# Nanobody mutants against a MarR family protein

The target is a MarR family protein from Actinomycetota.

Target sequence: MWTFLTNHAHVLLAIAGEPTSRLRDVAASVGITERAAQAIVADLEAAGYLRRSRVGRRNEYTINPSGQFRHPVESGHQIGELLALFSDPPPPEPATPSPPAPTRRDTAT

Starting nanobody, numbered sequentially along the chain: QLQLVESGGGLVQAGGSMRLSCAASRNIEFHWMGWHRQAPGKQRELVAKIILNLINYADSVKGRFTISRDNTKNTVYLQMNSLKVEDTAVYYCAAVDLLYKDTYWGQGTQVTVSS

Co-folded model of the target and the binder:
């Protein structure tokens, strides 16, 4: 069975969803071996799409959303577009509901 | 920290038009930018959101409202046409960082549509 995206994209999306994931959890979510996931993370880091730092026994990932896609068919697009396509930010919650008032301010965080 | 300041609200006749602006204190290129509204006695609802070239609208405003952004001015706009009394609400600008999910809100601007 084939999918539209490569496992490089799948690993990047999994990391974007949880940047403090353990590598074995990334591998499980993508459906690949931990060794394969390690190789993909190395590829992504070498190409400048992410940087990892080790905090104890865990990695912490920082993604560069302005990184360019590499295939000529994808020319002129940034990987932030891929991340945004599969992003679904939660609706912001009101900080304090009040009786009806014409102007109210929510907590920003 | 990201600060958001809405402007452009006020009183308008039904059928009229109004443009809201949301000025951000720093770059918003990789933020989900959105307009939300809260009518008296109702929960806050999403009206429109934009990131990069992705745009979504609430069904109740499709075809009447247009969200846009100017990244060189760090500003998001909501052009509201064919306004109805039910569009009366406080309109809030929101930003959600694409990567870190930090969420920021403006103070809100009142839009009142009179019949």
């Amino acid at each position: 069975m084939w999918t539209f995206l490569t496992n490089h994209a799948h690993v990047l999306l999994a990391i974007a969803g949880e940047p403090t994931s353990r590598l074995r959890d990334v591998a499980a979510s993508v459906g690949i071996t931990e060794r394969a996931a390690q190789a993909i993370v190395a590829d992504l880091e070498a190409a400048g799409y992410l940087r990892r730092s080790r905090v104890g026994r865990r990695n912490e990932y920082t993604i560069n959303p302005s990184g360019q896609f590499r295939h000529p068919v994808e020319s002129g697009h940034q990987i932030g577009e891929l991340l945004a396509l599969f992003s679904d930010p939660p609706p912001p919650e009101p900080a304090t509901p009040s009786p009806p008032a014409p102007t109210r301010r929510d907590t920003a965080t | 920290q990201l600060q958001l300041v809405e402007s452009g609200g006020g009183l308008v006749q039904a059928g009229g038009s109004m443009r809201l602006s949301c000025a951000a204190s720093r770059n918003i290129e990789f933020h989900w930018m959105g307009w939300h509204r809260q009518a008296p006695g109702k929960q806050r609802e999403l009206v429109a959101k934009i990131i990069l070239n992705l745009i979504n609208y609430a069904d109740s405003v499709k075809g009447r409202f247009t969200i846009s952004r100017d990244n060189t001015k760090n500003t998001v706009y909501l052009q509201m046409n064919s306004l109805k009394v039910e569009d009366t609400a406080v309109y809030y600008c929101a930003a959600v960082d694409l990567l870190y999910k930090d969420t920021y809100w403006g103070q809100g601007t009142q839009v009142t549509v009179s019949s």

All structures and outcomes described here are computed predictions that no measurement has verified.

## 1. Ile51Thr

Think of Ile51Thr as a large downgrade to predicted binding. In the parent sequence, Ile51 of the binder's CDR2 rests against Ala84 on a target helix, whereas the mutant cannot be placed reliably on the target. Threonine is smaller and more polar, and probably covers the alanine methyl group poorly. Ile51 stays.

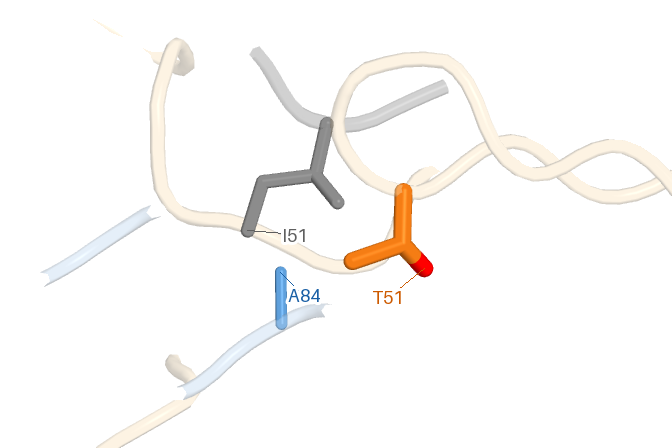
Ile51Thr beside target Ala84, with the old side chain in gray, the new one in orange and the target in blue. Each close-up shows one of several predicted models, with close polar atoms joined by dashes; some don't hold up in repeat predictions, and the text doesn't count them.

## 2. Trp32Asn

For the Trp32Asn mutant, modelled binding is far weaker than that of the parent sequence. Trp32, in CDR1, hydrogen bonds to target Ser87 and lies against target Pro89. With asparagine, no convincing complex emerges. An amide can form hydrogen bonds, but presumably lacks the reach and broad face of the indole, so Trp32 is kept.

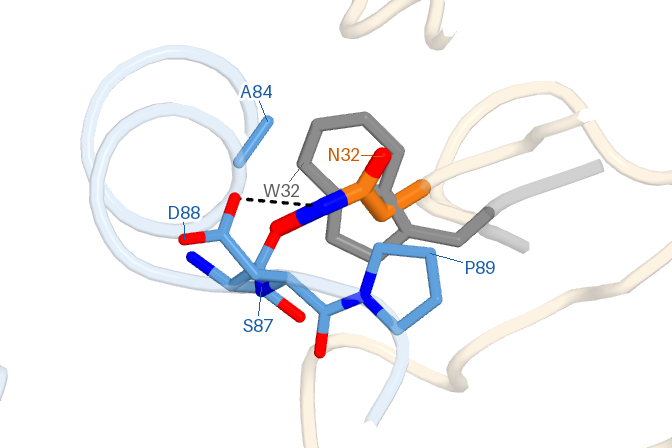
Trp32Asn with target Ala84, Ser87, Asp88 and Pro89.

## 3. Leu52His

The Leu52His mutant should, by prediction, bind the target far less tightly than the parent sequence. Leu52 of CDR2 covers Gly80 and Glu81 on the target helix, and its replacement leaves the binding arrangement uncertain. The polar imidazole may be a poor cover for this patch. The mutation is dropped.

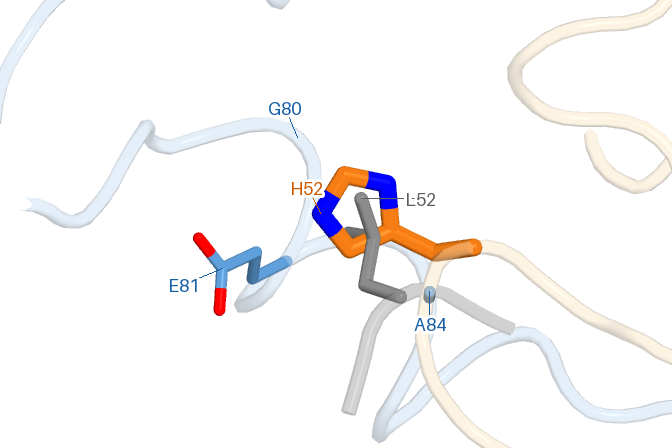
Leu52His with target Gly80, Glu81 and Ala84.

## 4. Leu54Phe

If Leu54Phe goes ahead, the parent sequence is expected to be much the better binder. Leu54, also in CDR2, nestles against target Ala84 and Leu85, while the mutant finds no dependable fit. Both side chains are hydrophobic, which suggests that the size or rigid shape of the ring is the difficulty. Leu54 remains.

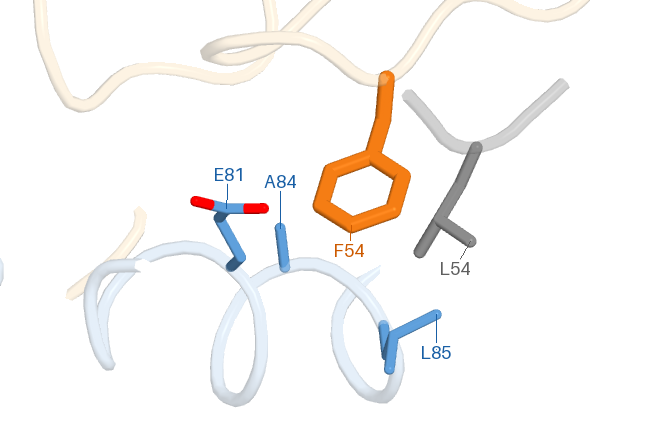
Leu54Phe with target Glu81, Ala84 and Leu85.

## 5. Leu98Trp

The Leu98Trp mutation severely compromises predicted affinity. Leu98 of CDR3 sits against target Gly80, Leu83 and Ala84, about one turn of helix. The mutant has no well-defined position on the target, plausibly because an indole is too bulky for that space. Leucine is retained.

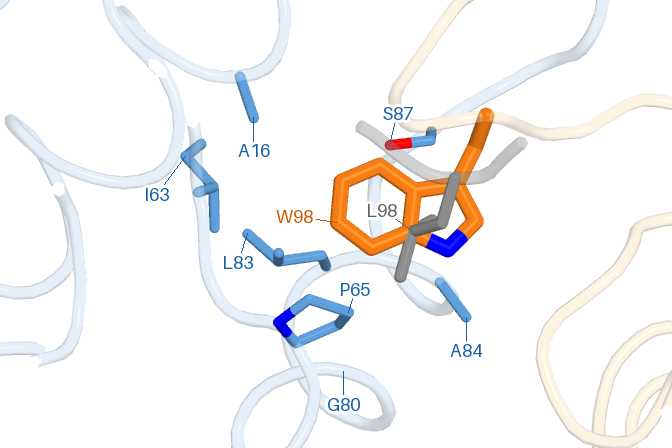
Leu98Trp among target residues including Gly80, Leu83, Ala84 and Ser87.

## 6. Leu52Asn

Given Leu52Asn, the model would expect greatly diminished binding. The binder gives up the leucine that covers target Gly80 and Glu81, and no trustworthy arrangement results. Taken with histidine, asparagine suggests that polar side chains do not suit this position. The parent sequence is unchanged.

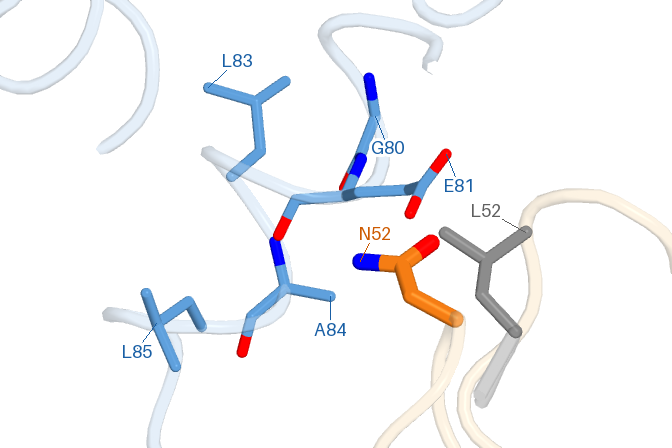
Leu52Asn, laid onto the parent's pose, with target Gly80, Glu81, Leu83, Ala84 and Leu85.

## 7. Thr103His

Think of Thr103His as neutral for predicted binding. Thr103 in CDR3 touches Pro92 in a target loop. With histidine, the binder shifts and this position has no lasting partner. The threonine contact therefore seems to contribute little, but the mutation offers no gain and is not kept.

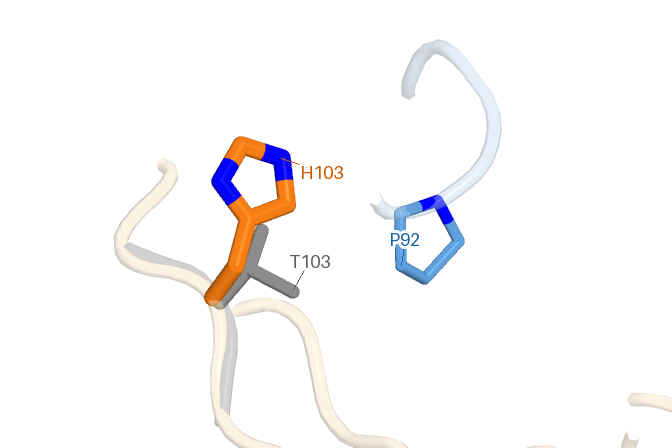
Thr103His near target Pro92, with the old binder laid onto the new pose.

## 8. Glu29Arg

For the Glu29Arg mutant, computed binding is on par with that of the parent sequence. Glu29 of CDR1 only grazes target Gln78, whereas arginine hydrogen bonds to it and forms a salt bridge with target Glu81. As the binder moves, its Phe30 gains target Gln78 and its Leu52 loses target Gly80. The new polar contacts may only repay the cost of shedding water. Glu29 stays.

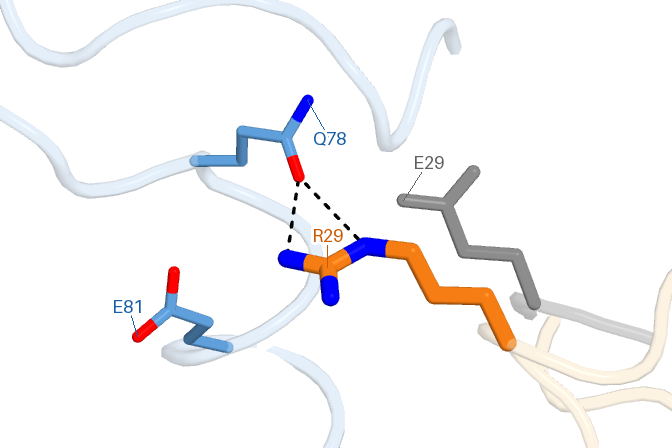
Glu29Arg with target Gln78 and Glu81.

## 9. Leu52Phe

The Leu52Phe mutant should bind more tightly than the parent sequence, according to the model. Phenylalanine keeps leucine's contacts with target Gly80 and Glu81 and extends to Ala84. A broad nonpolar ring probably suits the flat surface that glycine leaves on a helix.

The binder also repositions. Its Glu29 hydrogen bonds to target Gln78, its Phe30 trades target Gly80 for Gln78, and its framework Arg44 meets target Pro94. Binder His36 and Val96 leave target Pro92 and Pro89, respectively. This mutant becomes the parent sequence.

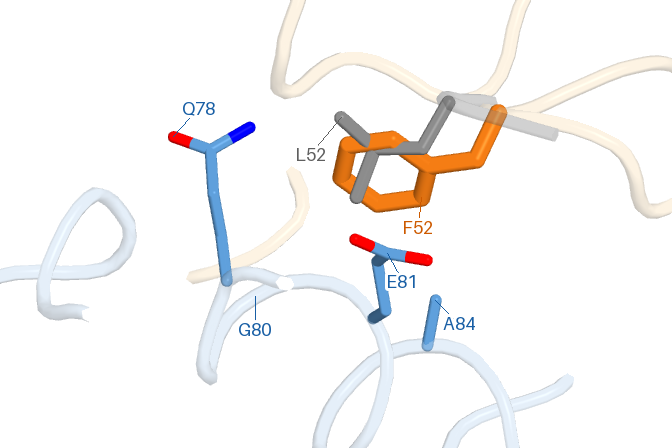
Leu52Phe with target Gln78, Gly80, Glu81 and Ala84.

## 10. Trp32Val

If Trp32Val goes ahead, the parent sequence is predicted to be the better binder by far. In this parent, Trp32 merely brushes target Ala84 and Ser87, yet valine leaves no credible complex. Such light contacts do not explain the loss, although the indole may help to support the neighbouring binder loops. Trp32 is retained.

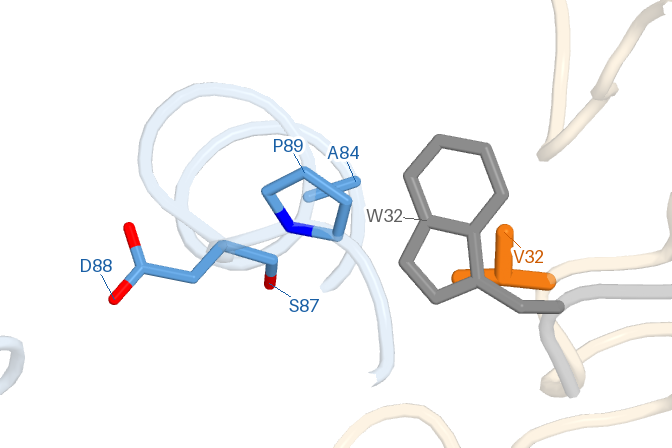
Trp32Val with target Ala84, Ser87, Asp88 and Pro89.

## 11. Glu29Ile

The Glu29Ile mutation spares predicted affinity. Isoleucine cannot keep glutamate's hydrogen bond to target Gln78 and finds no steady partner, and binder Phe30 also leaves Gln78 as the pose changes. Since acidic, basic and nonpolar residues fare alike, position 29 appears to be peripheral. The mutation is not carried forward.

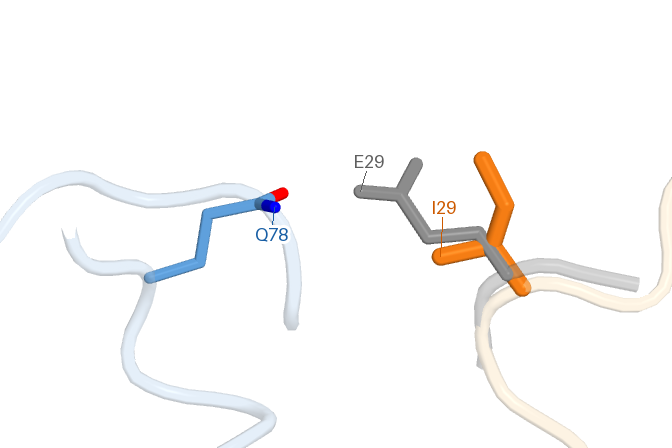
Glu29Ile with target Gln78.

## 12. Val96Trp

Given Val96Trp, the model would expect improved binding. Val96 of CDR3 touches target Pro91, while tryptophan spreads across target Ser87, Pro89 and Pro90. Aromatic faces pair well with proline rings, which may account for the gain.

In the adjusted pose, binder His36 regains target Pro92, binder Arg44 moves from target Pro94 to Pro92, and binder Lys101 hydrogen bonds to the backbone of target Ala16. Trp96 joins Phe52 in the parent sequence.

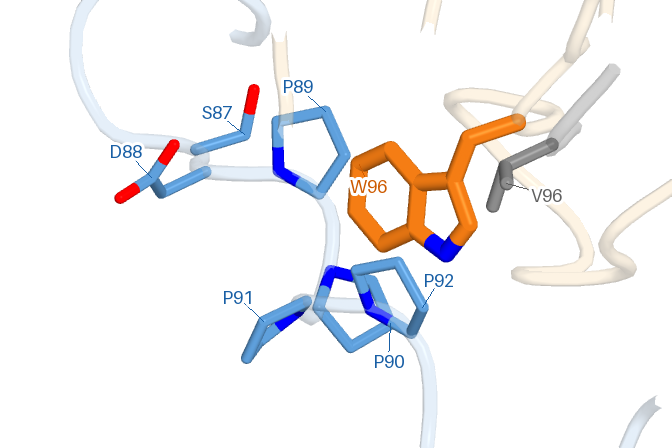
Val96Trp along the target stretch from Ser87 to Pro92.

## 13. Ala94Trp

Think of Ala94Trp as an upgrade to modelled binding. Ala94, at the base of CDR3, has no stable contact with the target, but tryptophan reaches target Pro89. The binder resettles, and its Leu98 loses target Gly80. Added aromatic cover for the proline seems to outweigh that loss, and Trp94 enters the parent sequence.

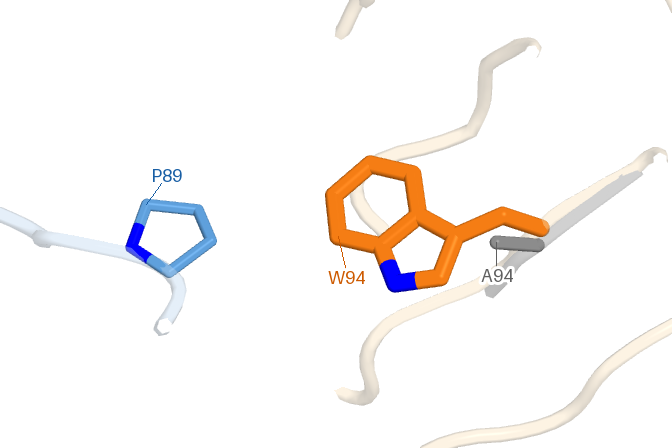
Ala94Trp with target Pro89.

## 14. Leu98Ile

For the Leu98Ile mutant, predicted binding matches that of the parent sequence. Isoleucine lies against target Leu83 and Ala84 just as leucine does, and binder Trp96 picks up target Asp88. The site apparently accepts either branching pattern in an aliphatic side chain of this size. With no clear gain, Leu98 stays.

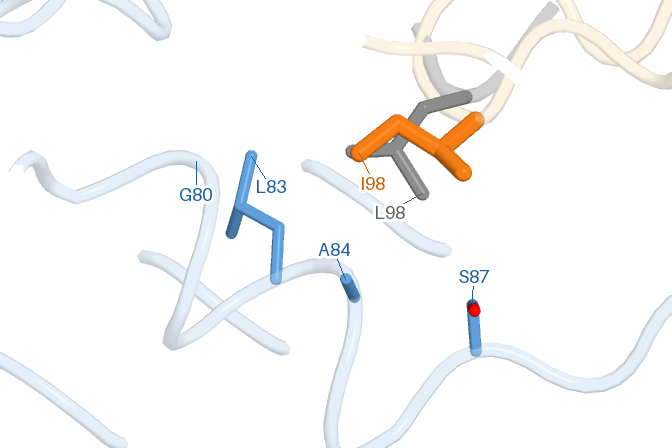
Leu98Ile with target Gly80, Leu83, Ala84 and Ser87.

## 15. Leu98Tyr

The Leu98Tyr mutant is expected to bind far less tightly than the parent sequence. Tyrosine keeps leucine's contacts with target Leu83 and Ala84, adds Gly80 and Ser87, and hydrogen bonds to the Gly80 backbone. The binder shifts, and its Trp96 meets target Asp88. These added contacts do not explain the result. As with tryptophan here, a large ring may crowd the helix. The mutation is rejected.

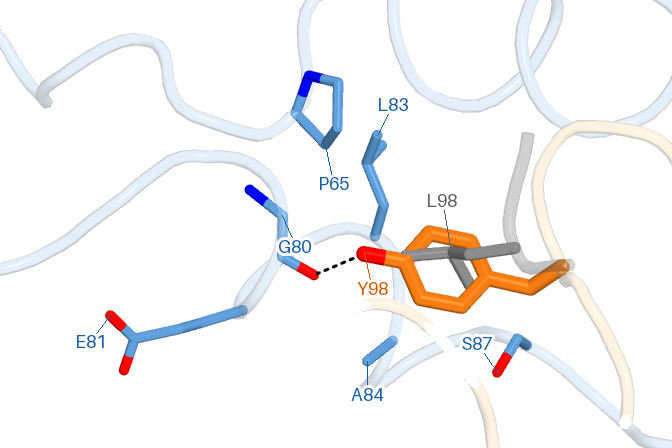
Leu98Tyr among target residues including Gly80, Leu83, Ala84 and Ser87.

## 16. Trp96Arg

If Trp96Arg goes ahead, the parent sequence will be much the stronger predicted binder. Tryptophan covers target Pro89 and Pro90. Arginine still touches Pro89, but exchanges packing against Pro90 for a hydrogen bond to its backbone.

The binder moves, so that its Lys49 forms a salt bridge with target Asp88 and its Leu98 regains target Gly80. However, binder Phe30, Trp94 and Lys101 lose target Gly80, Pro89 and Ala16, respectively. A flexible, charged chain seems a poor substitute for an indole against these prolines, and Trp96 is kept.

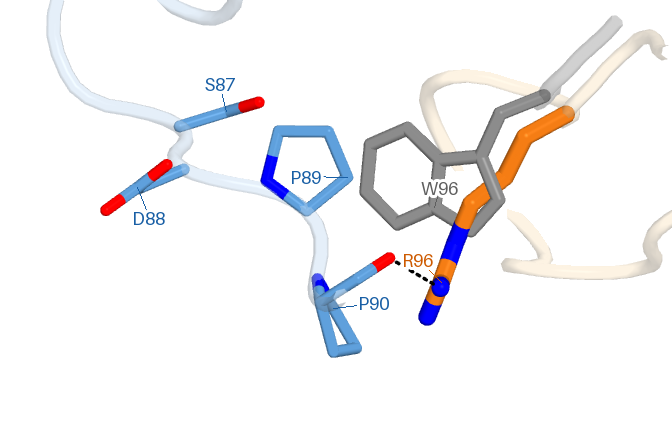
Trp96Arg with target Ser87, Asp88, Pro89 and Pro90.

## The resulting design

The best design in the series is Leu52Phe/Ala94Trp/Val96Trp, which is predicted to bind far better than the starting nanobody and has a confidently modelled interface.

Final sequence: QLQLVESGGGLVQAGGSMRLSCAASRNIEFHWMGWHRQAPGKQRELVAKIIFNLINYADSVKGRFTISRDNTKNTVYLQMNSLKVEDTAVYYCWAWDLLYKDTYWGQGTQVTVSS

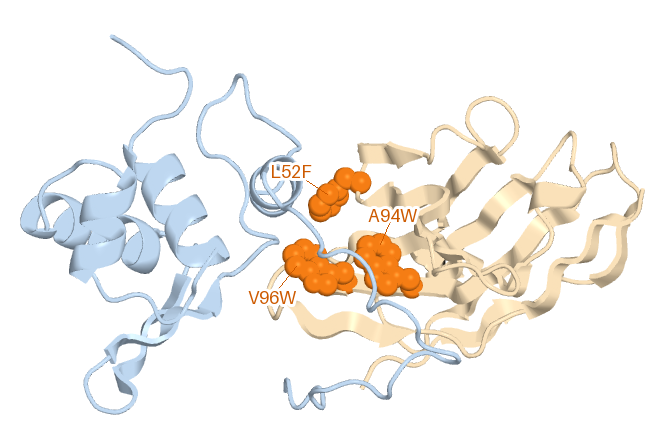
The whole final complex, with the target in pale blue, the binder in pale orange and the Leu52Phe/Ala94Trp/Val96Trp side chains as orange spheres.

## What this target wants from a binder

On the target helix from Gly80 to Leu85, the predictions favor closely fitted nonpolar side chains: isoleucine at binder position 51, phenylalanine at 52, leucine at 54, and leucine or isoleucine at 98. They disfavor the polar replacements tried at 51 and 52 and the aromatic ones tried at 54 and 98.

Along the target's proline-rich loop, they favor tryptophan at binder positions 32, 94 and 96. All three meet target Pro89 in the final complex, where Trp32 also hydrogen bonds to target Ser87. Small residues at 32 and arginine at 96 are best avoided.

Binder positions 29 and 103 tolerate the changes tried, while other contacts, such as binder Phe30 against target Pro65 and the salt bridge from binder Asp102 to target Arg104, remain untested by direct mutation. Overall, the predictions favor nonpolar surface of suitable size and shape, and an extra hydrogen bond or salt bridge does not by itself signal a better design.